The target is the Holliday junction branch migration complex subunit RuvA, from Actinomycetota.

Target sequence: MISTVTGTIRSLSMDKLVIEVGGVGLSVLINPPTSAGLTLGSQSTLYTSLVVREDSLTLFGFLTEEVRNLFELVQTVSGVGPKVALSIMGALTPEDLARAISQEDTSAIERVPGIGKKGAQRMILELKGKLSDLSSSATYKGHQPPWREQLLSALVSLGFSPKESDSAISYVVNDLHGNDQDPASMELSELLKLALASGKSSRG

Starting binder sequence: NRKTILLILYLILYEALAEFFRRRFRRFRRARRRGGPGPGPDPDDFFADDPDEDEDEVERRFERRFRRSARRFEQRFLALLAQ

Here is the predicted structure of the unmutated complex.
């Protein structure tokens, strides 16, 4: 319920924002990585999760559907509430979390504020096998190159969906590999130009 | 436009709140029917088990808590609408 919110960012801090939709300002709790991907005054789409308690109704917001879905998934683990879940998504990328679970790396998970040894072990046990969706588009066994993060950020800023962004990045990688070019040595403007060429082609 | 969006939000959030209380009541009733020890001590669980209460008394208690939360939510909504 309330899965996305699109509007203008009217207030933005490290842990909260206000997004205005049709004259209504919605307060949304976020984490530092989400805050870093947003700009005060810009129109943005947030992927949200509504948390209901006896005395509160709280929206949590993320930049991608993948991170929002993980926020909800980790809360299925006993002892993981919304506050801890927000910390997990702020400390570990989806790739880092998937790697920690598959490699049973309790130490990586314990570093998240609010998670002890038993909590980390429980997360590994209960989430094993449930994170397979995170491996569908990228190699989660390795790190992501800085150029890829820069290109993804640029595409998201231009309004590309996660699916569209993944397709565009894959096109760029395939094109550059065919020409023996290293994306890490190229300017972001050149990478973006290639990515937009794939988007233009795929949209007709 | 603003009033329409606020009304839609109110209806959505009211149903979310109602579902929260219904889910809590069903979980409590299911646990009680199994006859095991009550759920472990959860300080966030607003519902304390009183073995002297029958199911109708428990249901009425959940309904009272829901109505209280709903009144607080409605008052906040009316304040927003007045802005």
């Amino acid at each position: 319920m309330i899965s996305t919110v699109t509007g203008t960012i009217r207030s933005l801090s490290m842990d909260k924002l206000v997004i205005e939709v049709g004259g209504v300002g919605l307060s949304v709790l976020i984490n530092p990585p989400t805050s870093a991907g947003l700009t005060l005054g810009s129109q943005s789409t947030l992927y949200t999760s509504l948390v209901v308690r006896e005395d509160s109704l709280t929206l949590f917001g993320f930049l991608t559907e993948e991170v929002r879905n993980l926020f909800e998934l980790v809360q299925t683990v006993s002892g993981v509430g919304p506050k801890v879940a927000l910390s997990i998504m702020g400390a570990l990328t989806p790739e880092d979390l998937a790697r920690a679970i598959s490699q049973e790396d309790t130490s990586a998970i314990e570093r998240v504020p609010g998670i002890g040894k038993k909590g980390a072990q429980r997360m590994i046990l209960e989430l094993k096998g449930k994170l397979s969706d995170l491996s569908s588009s990228a190699t989660y066994k390795g790190h992501q190159p800085p150029w890829r993060e820069q290109l993804l950020s640029a595409l998201v800023s231009l309004g590309f969906s996660p699916k569209e962004s993944d397709s565009a990045i894959s096109y760029v990688v395939n094109d550059l590999h065919g020409n023996d070019q290293d994306p890490a040595s190229m300017e972001l403007s050149e990478l973006l130009k290639l990515a937009l060429a794939s988007g233009k082609s795929s949209r007709g | 436009n603003r009033k329409t969006i606020l009304l839609i939000l109110y209806l959505i959030l009211y149903e979310a709140l109602a579902e929260f209380f219904r889910r809590r009541f069903r979980r409590f009733r299911r646990a009680r029917r199994r006859g095991g020890p009550g759920p472990g001590p959860d300080p966030d669980d607003f519902f304390a088990d009183d073995p002297d209460e029958d199911e109708d008394e428990v249901e009425r208690r959940f309904e009272r808590r829901f109505r209280r939360s709903a009144r607080r939510f409605e008052q906040r909504f009316l304040a927003l609408l007045a802005q």

All structures and outcomes here are computed predictions, and none has been tested at the bench.

## Variant 1: I5T

Q: What happens when I5T places a threonine early in the binder's first helix?

A: Predicted binding is improved. I5 rests against target G22 and V24. T5 keeps the V24 contact and hydrogen-bonds to the backbone of G22, a plausible source of the gain, since threonine offers both a methyl and a hydroxyl. Elsewhere, binder L9 settles against target V24, while binder F46 leaves target E54. I5T is carried forward into the parent sequence, on which the next substitution is made.

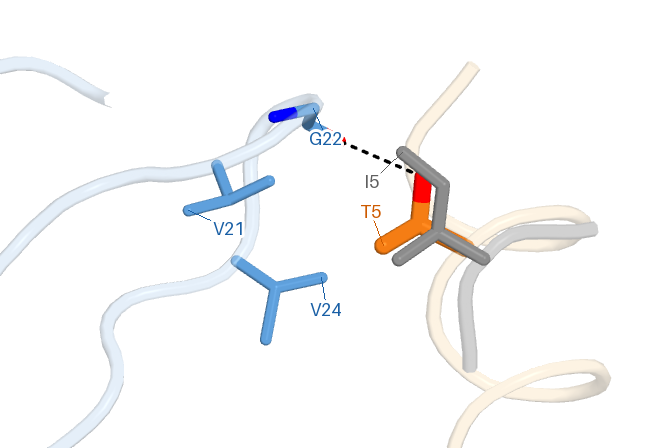
I5T beside target V21, G22 and V24, with the old side chain in gray, the new one in orange and target residues in blue. The close-ups each come from a single predicted structure, whose polar contacts are dashed; the text goes by what most predictions agree on, which may be fewer bonds.

## Variant 2: F20I

Q: Can isoleucine replace an aromatic residue further along helix 1, in F20I?

A: Predicted affinity decreases sharply. F20 lies against target V52, R53 and E54, whereas the variant cannot be placed reliably on the target. Greasiness alone seems insufficient here: a short, branched side chain probably cannot cover the same surface as a flat ring. The parent keeps F20.

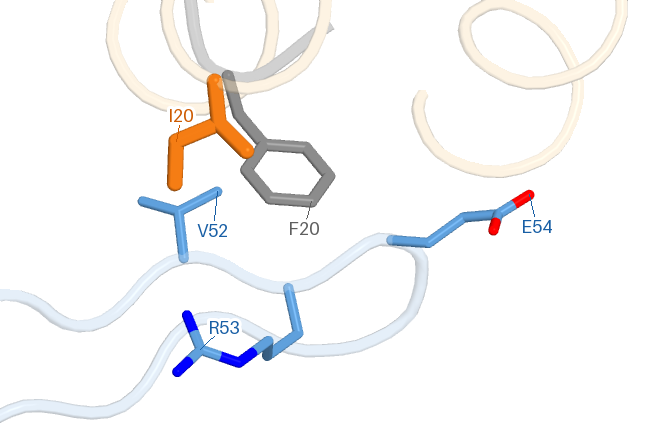
F20I near target V52, R53 and E54, with the variant overlaid on the parent's position.

## Variant 3: L9I, D44E, R65Y

Q: How do L9I in helix 1, D44E in the loop and R65Y in helix 2 fare together?

A: The variant underperforms in silico. I9 meets target V24 just as L9 does, and E44 forms a salt bridge with target R53 where D44 has no lasting contact. However, Y65 only grazes target E54, giving up the salt bridge made by R65. That loss may outweigh the new charge pair, though the substitutions are not tested separately. None is kept.

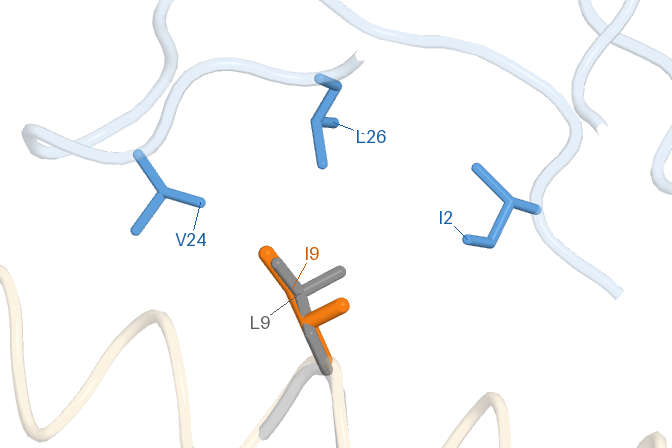
L9I with target I2, V24 and L26.

## Variant 4: L6E, R65G, R72L

Q: What follows from L6E in helix 1, with R65G and R72L in helix 2?

A: Predicted binding is greatly reduced, and no trustworthy complex emerges. In the parent, L6 sits against target V24, R65 pairs with target E54, and R72 skims target E54 and D55. A charge beside a valine, a helix-loosening glycine and fewer positive charges near acidic residues could each contribute. The parent stands.

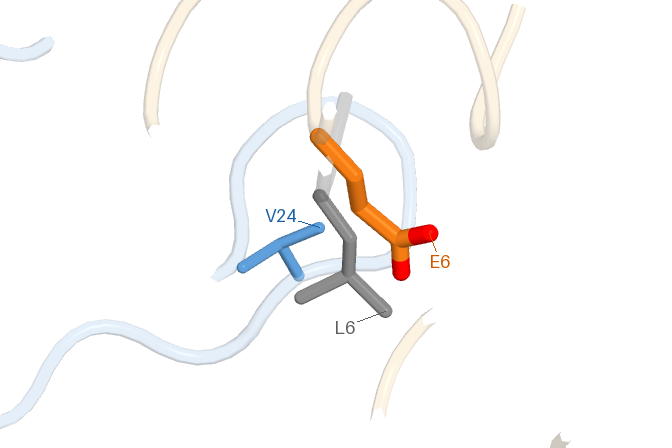
L6E next to target V24.

## Variant 5: N1G, E19R, F20Y

Q: What about N1G at the binder's tip, with E19R and F20Y in helix 1?

A: Predicted binding is essentially unchanged. G1, like N1, only brushes target G22. R19 reaches target M1, whereas E19 has no consistent partner. Y20 covers target V52, R53 and E54 as F20 does, suggesting that a second kind of aromatic ring fits here. The set is not adopted.

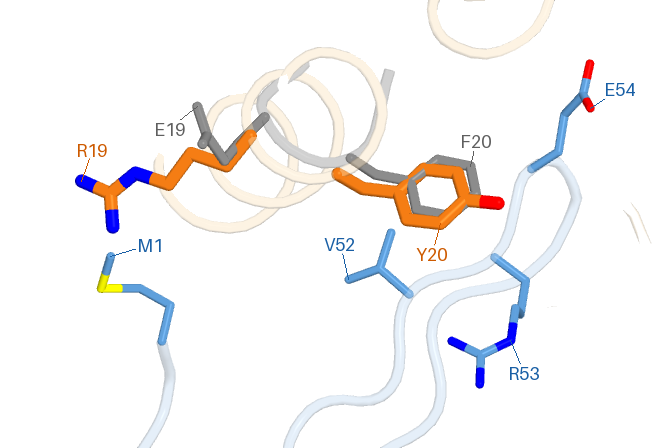
F20Y and E19R with target M1, V52, R53 and E54.

## Variant 6: I12V, A16L, F73M

Q: What comes of exchanging nonpolar residues through I12V and A16L in helix 1 and F73M in helix 2?

A: The combination is predicted to impair binding severely. I12 lies against target M1 and I2, but the shorter V12 holds neither. A16 nestles against target M1, while the larger L16 only skims M1, L50 and V52. M73 loses most of F73's contact with target L57. Binder L9 and L13 also come away from target V24 and L50, respectively, although binder F46 regains target E54. This broad loosening suggests that side-chain shape matters on this hydrophobic surface. The parent is retained.

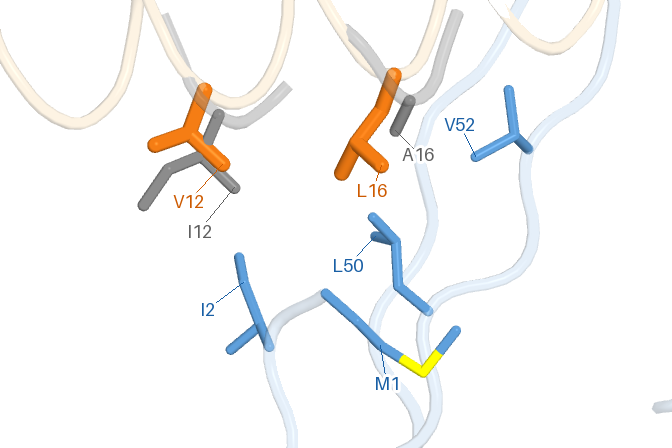
A16L and I12V with target M1, I2, L50 and V52.

## Variant 7: A16S, L17N, R65K

Q: How does the binder respond to A16S and L17N in helix 1, plus R65K in helix 2?

A: Predicted affinity decreases steeply, leaving the binder's placement uncertain. In the parent, A16 contacts target M1, L17 lightly touches target V52, R53 and E54, and R65 pairs with E54. Serine and asparagine make the helix face more polar and are poorer helix formers, which may explain the drop. Lysine preserves the charge, but its own effect cannot be separated out. All three are dropped.

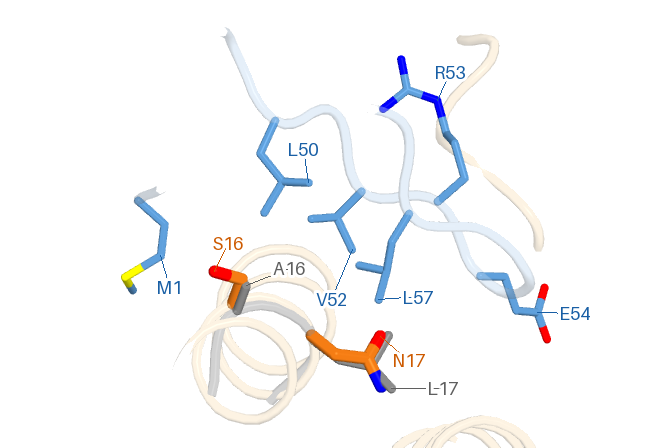
A16S and L17N with target M1, L50, V52, R53, E54 and L57.

## Variant 8: L9I, A16V, F20M

Q: What is the effect of L9I, A16V and F20M, all along helix 1?

A: The variant underperforms by a wide margin in silico. The parent's L9 meets target V24, A16 meets target M1, and F20 spans target V52 to E54, but the variant yields no dependable arrangement. Losing the ring is a likely contributor, given F20I. Isoleucine and valine also branch close to the backbone, which can strain a helix. The parent stays.

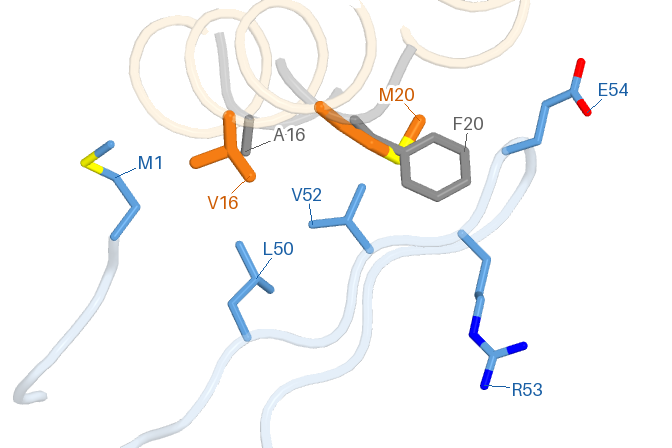
F20M and A16V with target M1, L50, V52, R53 and E54.

## Variant 9: F46L

Q: Does F46L, in the binder's loop, make a difference?

A: Predicted binding is about the same. F46 has no persistent target contact in the parent, while L46 leans on target E54. An added contact evidently need not bring a predicted gain, perhaps because this loop is mobile. F46 remains.

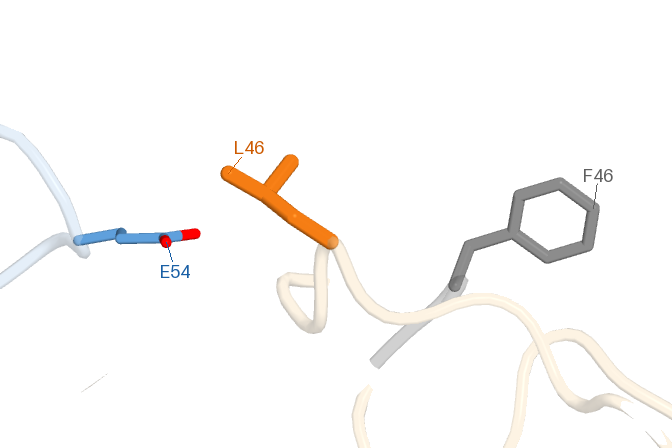
F46L near target E54, with the parent overlaid on the variant's position.

## Variant 10: F21N

Q: What does a small polar side chain do in helix 1, with F21N?

A: This substitution is predicted to impair binding. F21 rests against target E54, and N21 makes no lasting contact with the target. Binder R24 gains a salt bridge to E54, but apparently does not compensate. The ring may help by covering the nonpolar stem of the glutamate. F21 is kept.

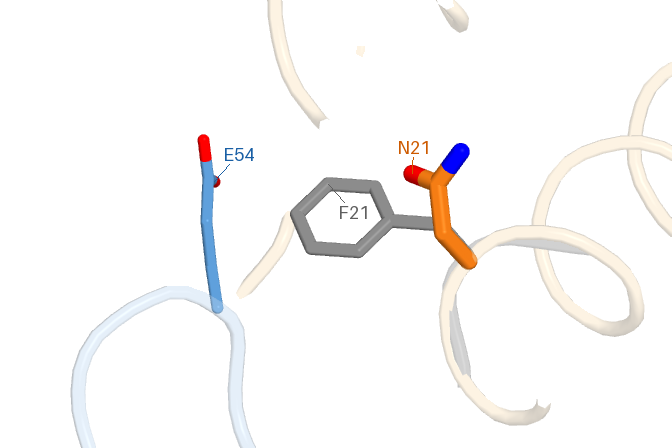
F21N beside target E54.

## Variant 11: N1Y, L13I, F21L

Q: How does N1Y at the tip work alongside L13I and F21L in helix 1?

A: Predicted binding is strongly reduced, with no well-defined complex. In the parent, N1 grazes target G22, L13 lies against target L50, and F21 meets target E54. Losing the ring at 21 could hurt, as F21N suggests, and so could moving the branch point at 13, but no single cause is established. The parent continues as it is.

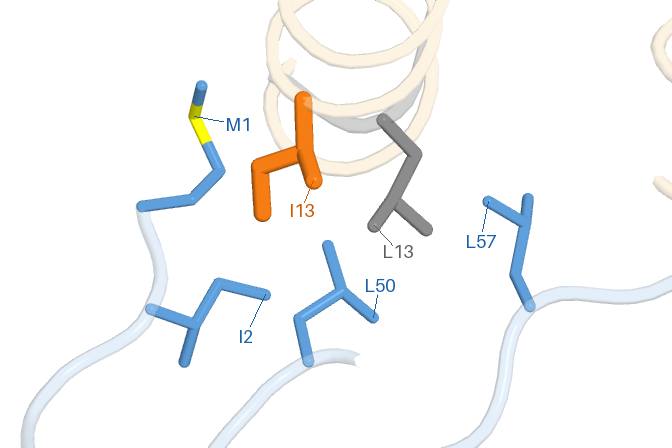
L13I near target M1, I2, L50 and L57, with the variant overlaid on the parent's position.

## Variant 12: F20Y, R24S, D45G

Q: What results from F20Y and R24S in helix 1, with D45G in the loop?

A: The variant outperforms the parent in silico. Y20 keeps target V52 and R53, though it no longer contacts E54. Binder positions 24 and 45 have no stable target contact before or after. The new contacts come from the loop: binder P43 and D44 settle against target R53, and D44 hydrogen-bonds to the backbone of target E54. Glycine's flexibility may let the loop approach, but none of the three substitutions can be credited alone, and F20Y also appears in variant 5 without a gain. All three enter the parent sequence.

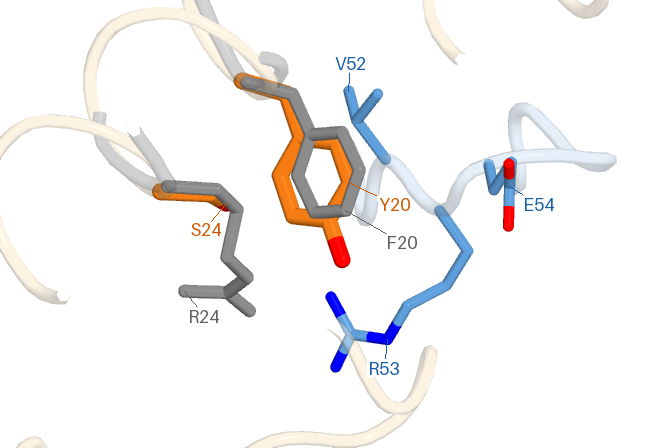
F20Y and R24S with target V52, R53 and E54.

## Variant 13: N1G

Q: What does N1G do by itself at the binder's tip?

A: Predicted affinity is effectively unchanged. Asparagine and glycine both make only glancing contact with target G22, so this side chain seems to contribute little. N1 stays.

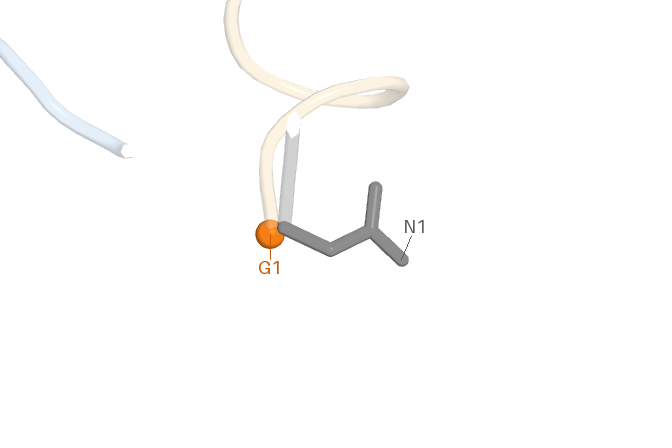
N1G, with no target residue near enough to be drawn.

## Variant 14: F21M, R65Q, R72L

Q: What happens with F21M in helix 1, and R65Q and R72L in helix 2?

A: Predicted affinity decreases greatly, and the binder finds no convincing position. In the current parent, F21 contacts target E54, R65 lies along E54 and forms a salt bridge with it, and R72 pairs with target D55. The variant removes the ring and both positive charges, probably leaving this acidic loop poorly matched. It is set aside.

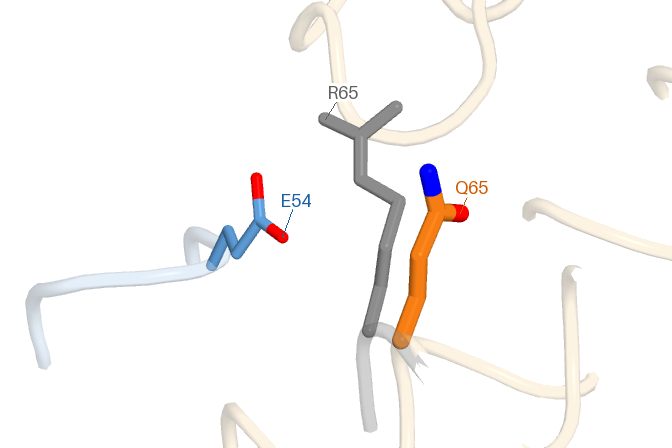
R65Q near target E54, with the variant overlaid on the parent's position.

## Variant 15: G40A, A48D, R60A

Q: How do G40A and A48D in the loop, with R60A in helix 2, affect the design?

A: Predicted binding is largely unchanged. None of these positions holds a target contact in either design, which probably explains the tolerance. They are not carried forward.

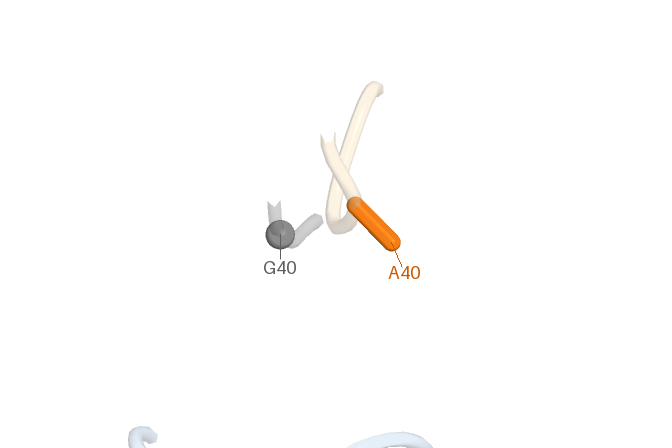
G40A, with no target residue within drawing range.

## Variant 16: L9R, L13I, R72M

Q: What is the result of L9R and L13I in helix 1, with R72M in helix 2?

A: The set is predicted to impair binding heavily, and no reliable complex forms. In the parent, L9 meets target V24, L13 meets target L50 and L57, and R72 pairs with target D55. Adding charge at a hydrophobic patch, reshaping L13 and removing a salt bridge are all plausible causes. The parent is kept.

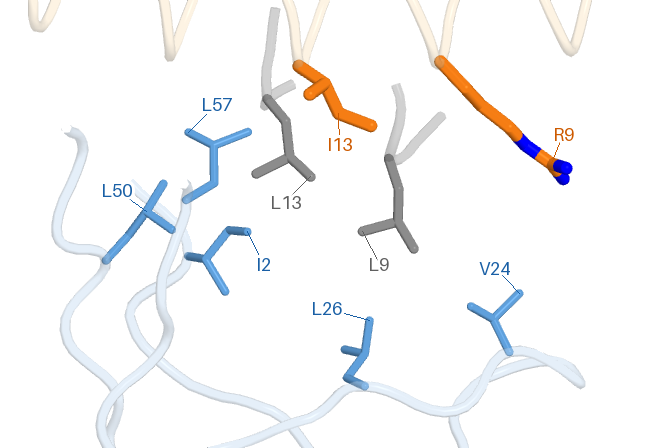
L13I and L9R near target I2, V24, L26, L50 and L57, with the variant overlaid on the parent's position.

## The resulting design

The best design overall is variant 12, carrying I5T, F20Y, R24S and D45G. It far outperforms the starting sequence in silico, and its interface is modelled with confidence.

Final binder sequence: NRKTTLLILYLILYEALAEYFRRSFRRFRRARRRGGPGPGPDPDGFFADDPDEDEDEVERRFERRFRRSARRFEQRFLALLAQ

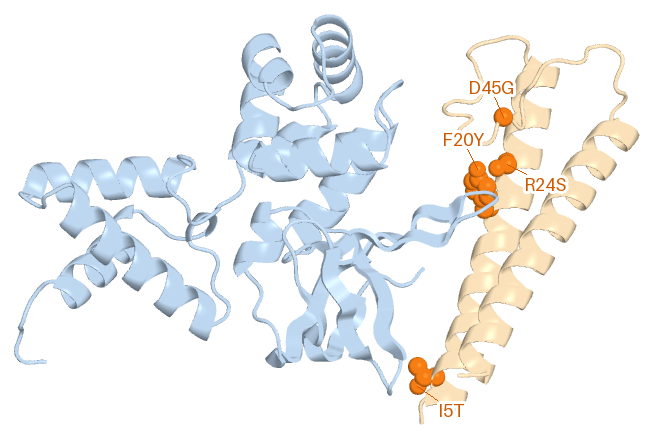
The whole final complex, with the target in pale blue, the binder in pale orange and side chains that differ from the start as orange spheres.

## What this target wants

The predictions favor a closely fitted nonpolar face on helix 1: binder L6 and L9 against target V24, I12 against target M1 and I2, L13 against target L50 and L57, and a small A16 against target M1. Binder F73 adds cover for target L57 from helix 2. At the edge, binder R2 rests on target G23, and threonine is favored over isoleucine at binder position 5, where it can hydrogen-bond to the target's G22 backbone.

Around target V52 to D55, the predictions favor rings and positive charge: tyrosine or phenylalanine at binder position 20, phenylalanine at 21, R65 opposite target E54 and R72 opposite target D55. Binder S69 and D44 hydrogen-bond to the E54 backbone, although D44 also brings a like charge close to that glutamate, and binder P43 and D44 lie against target R53.

The clearest things to avoid are F20I and F21N, each predicted to impair binding on its own. Charging or reshaping the nonpolar face and replacing R65 or R72 also look unfavorable, though that evidence comes only from combined substitutions. The changes at binder positions 40, 46, 48 and 60, along with N1G, make little predicted difference.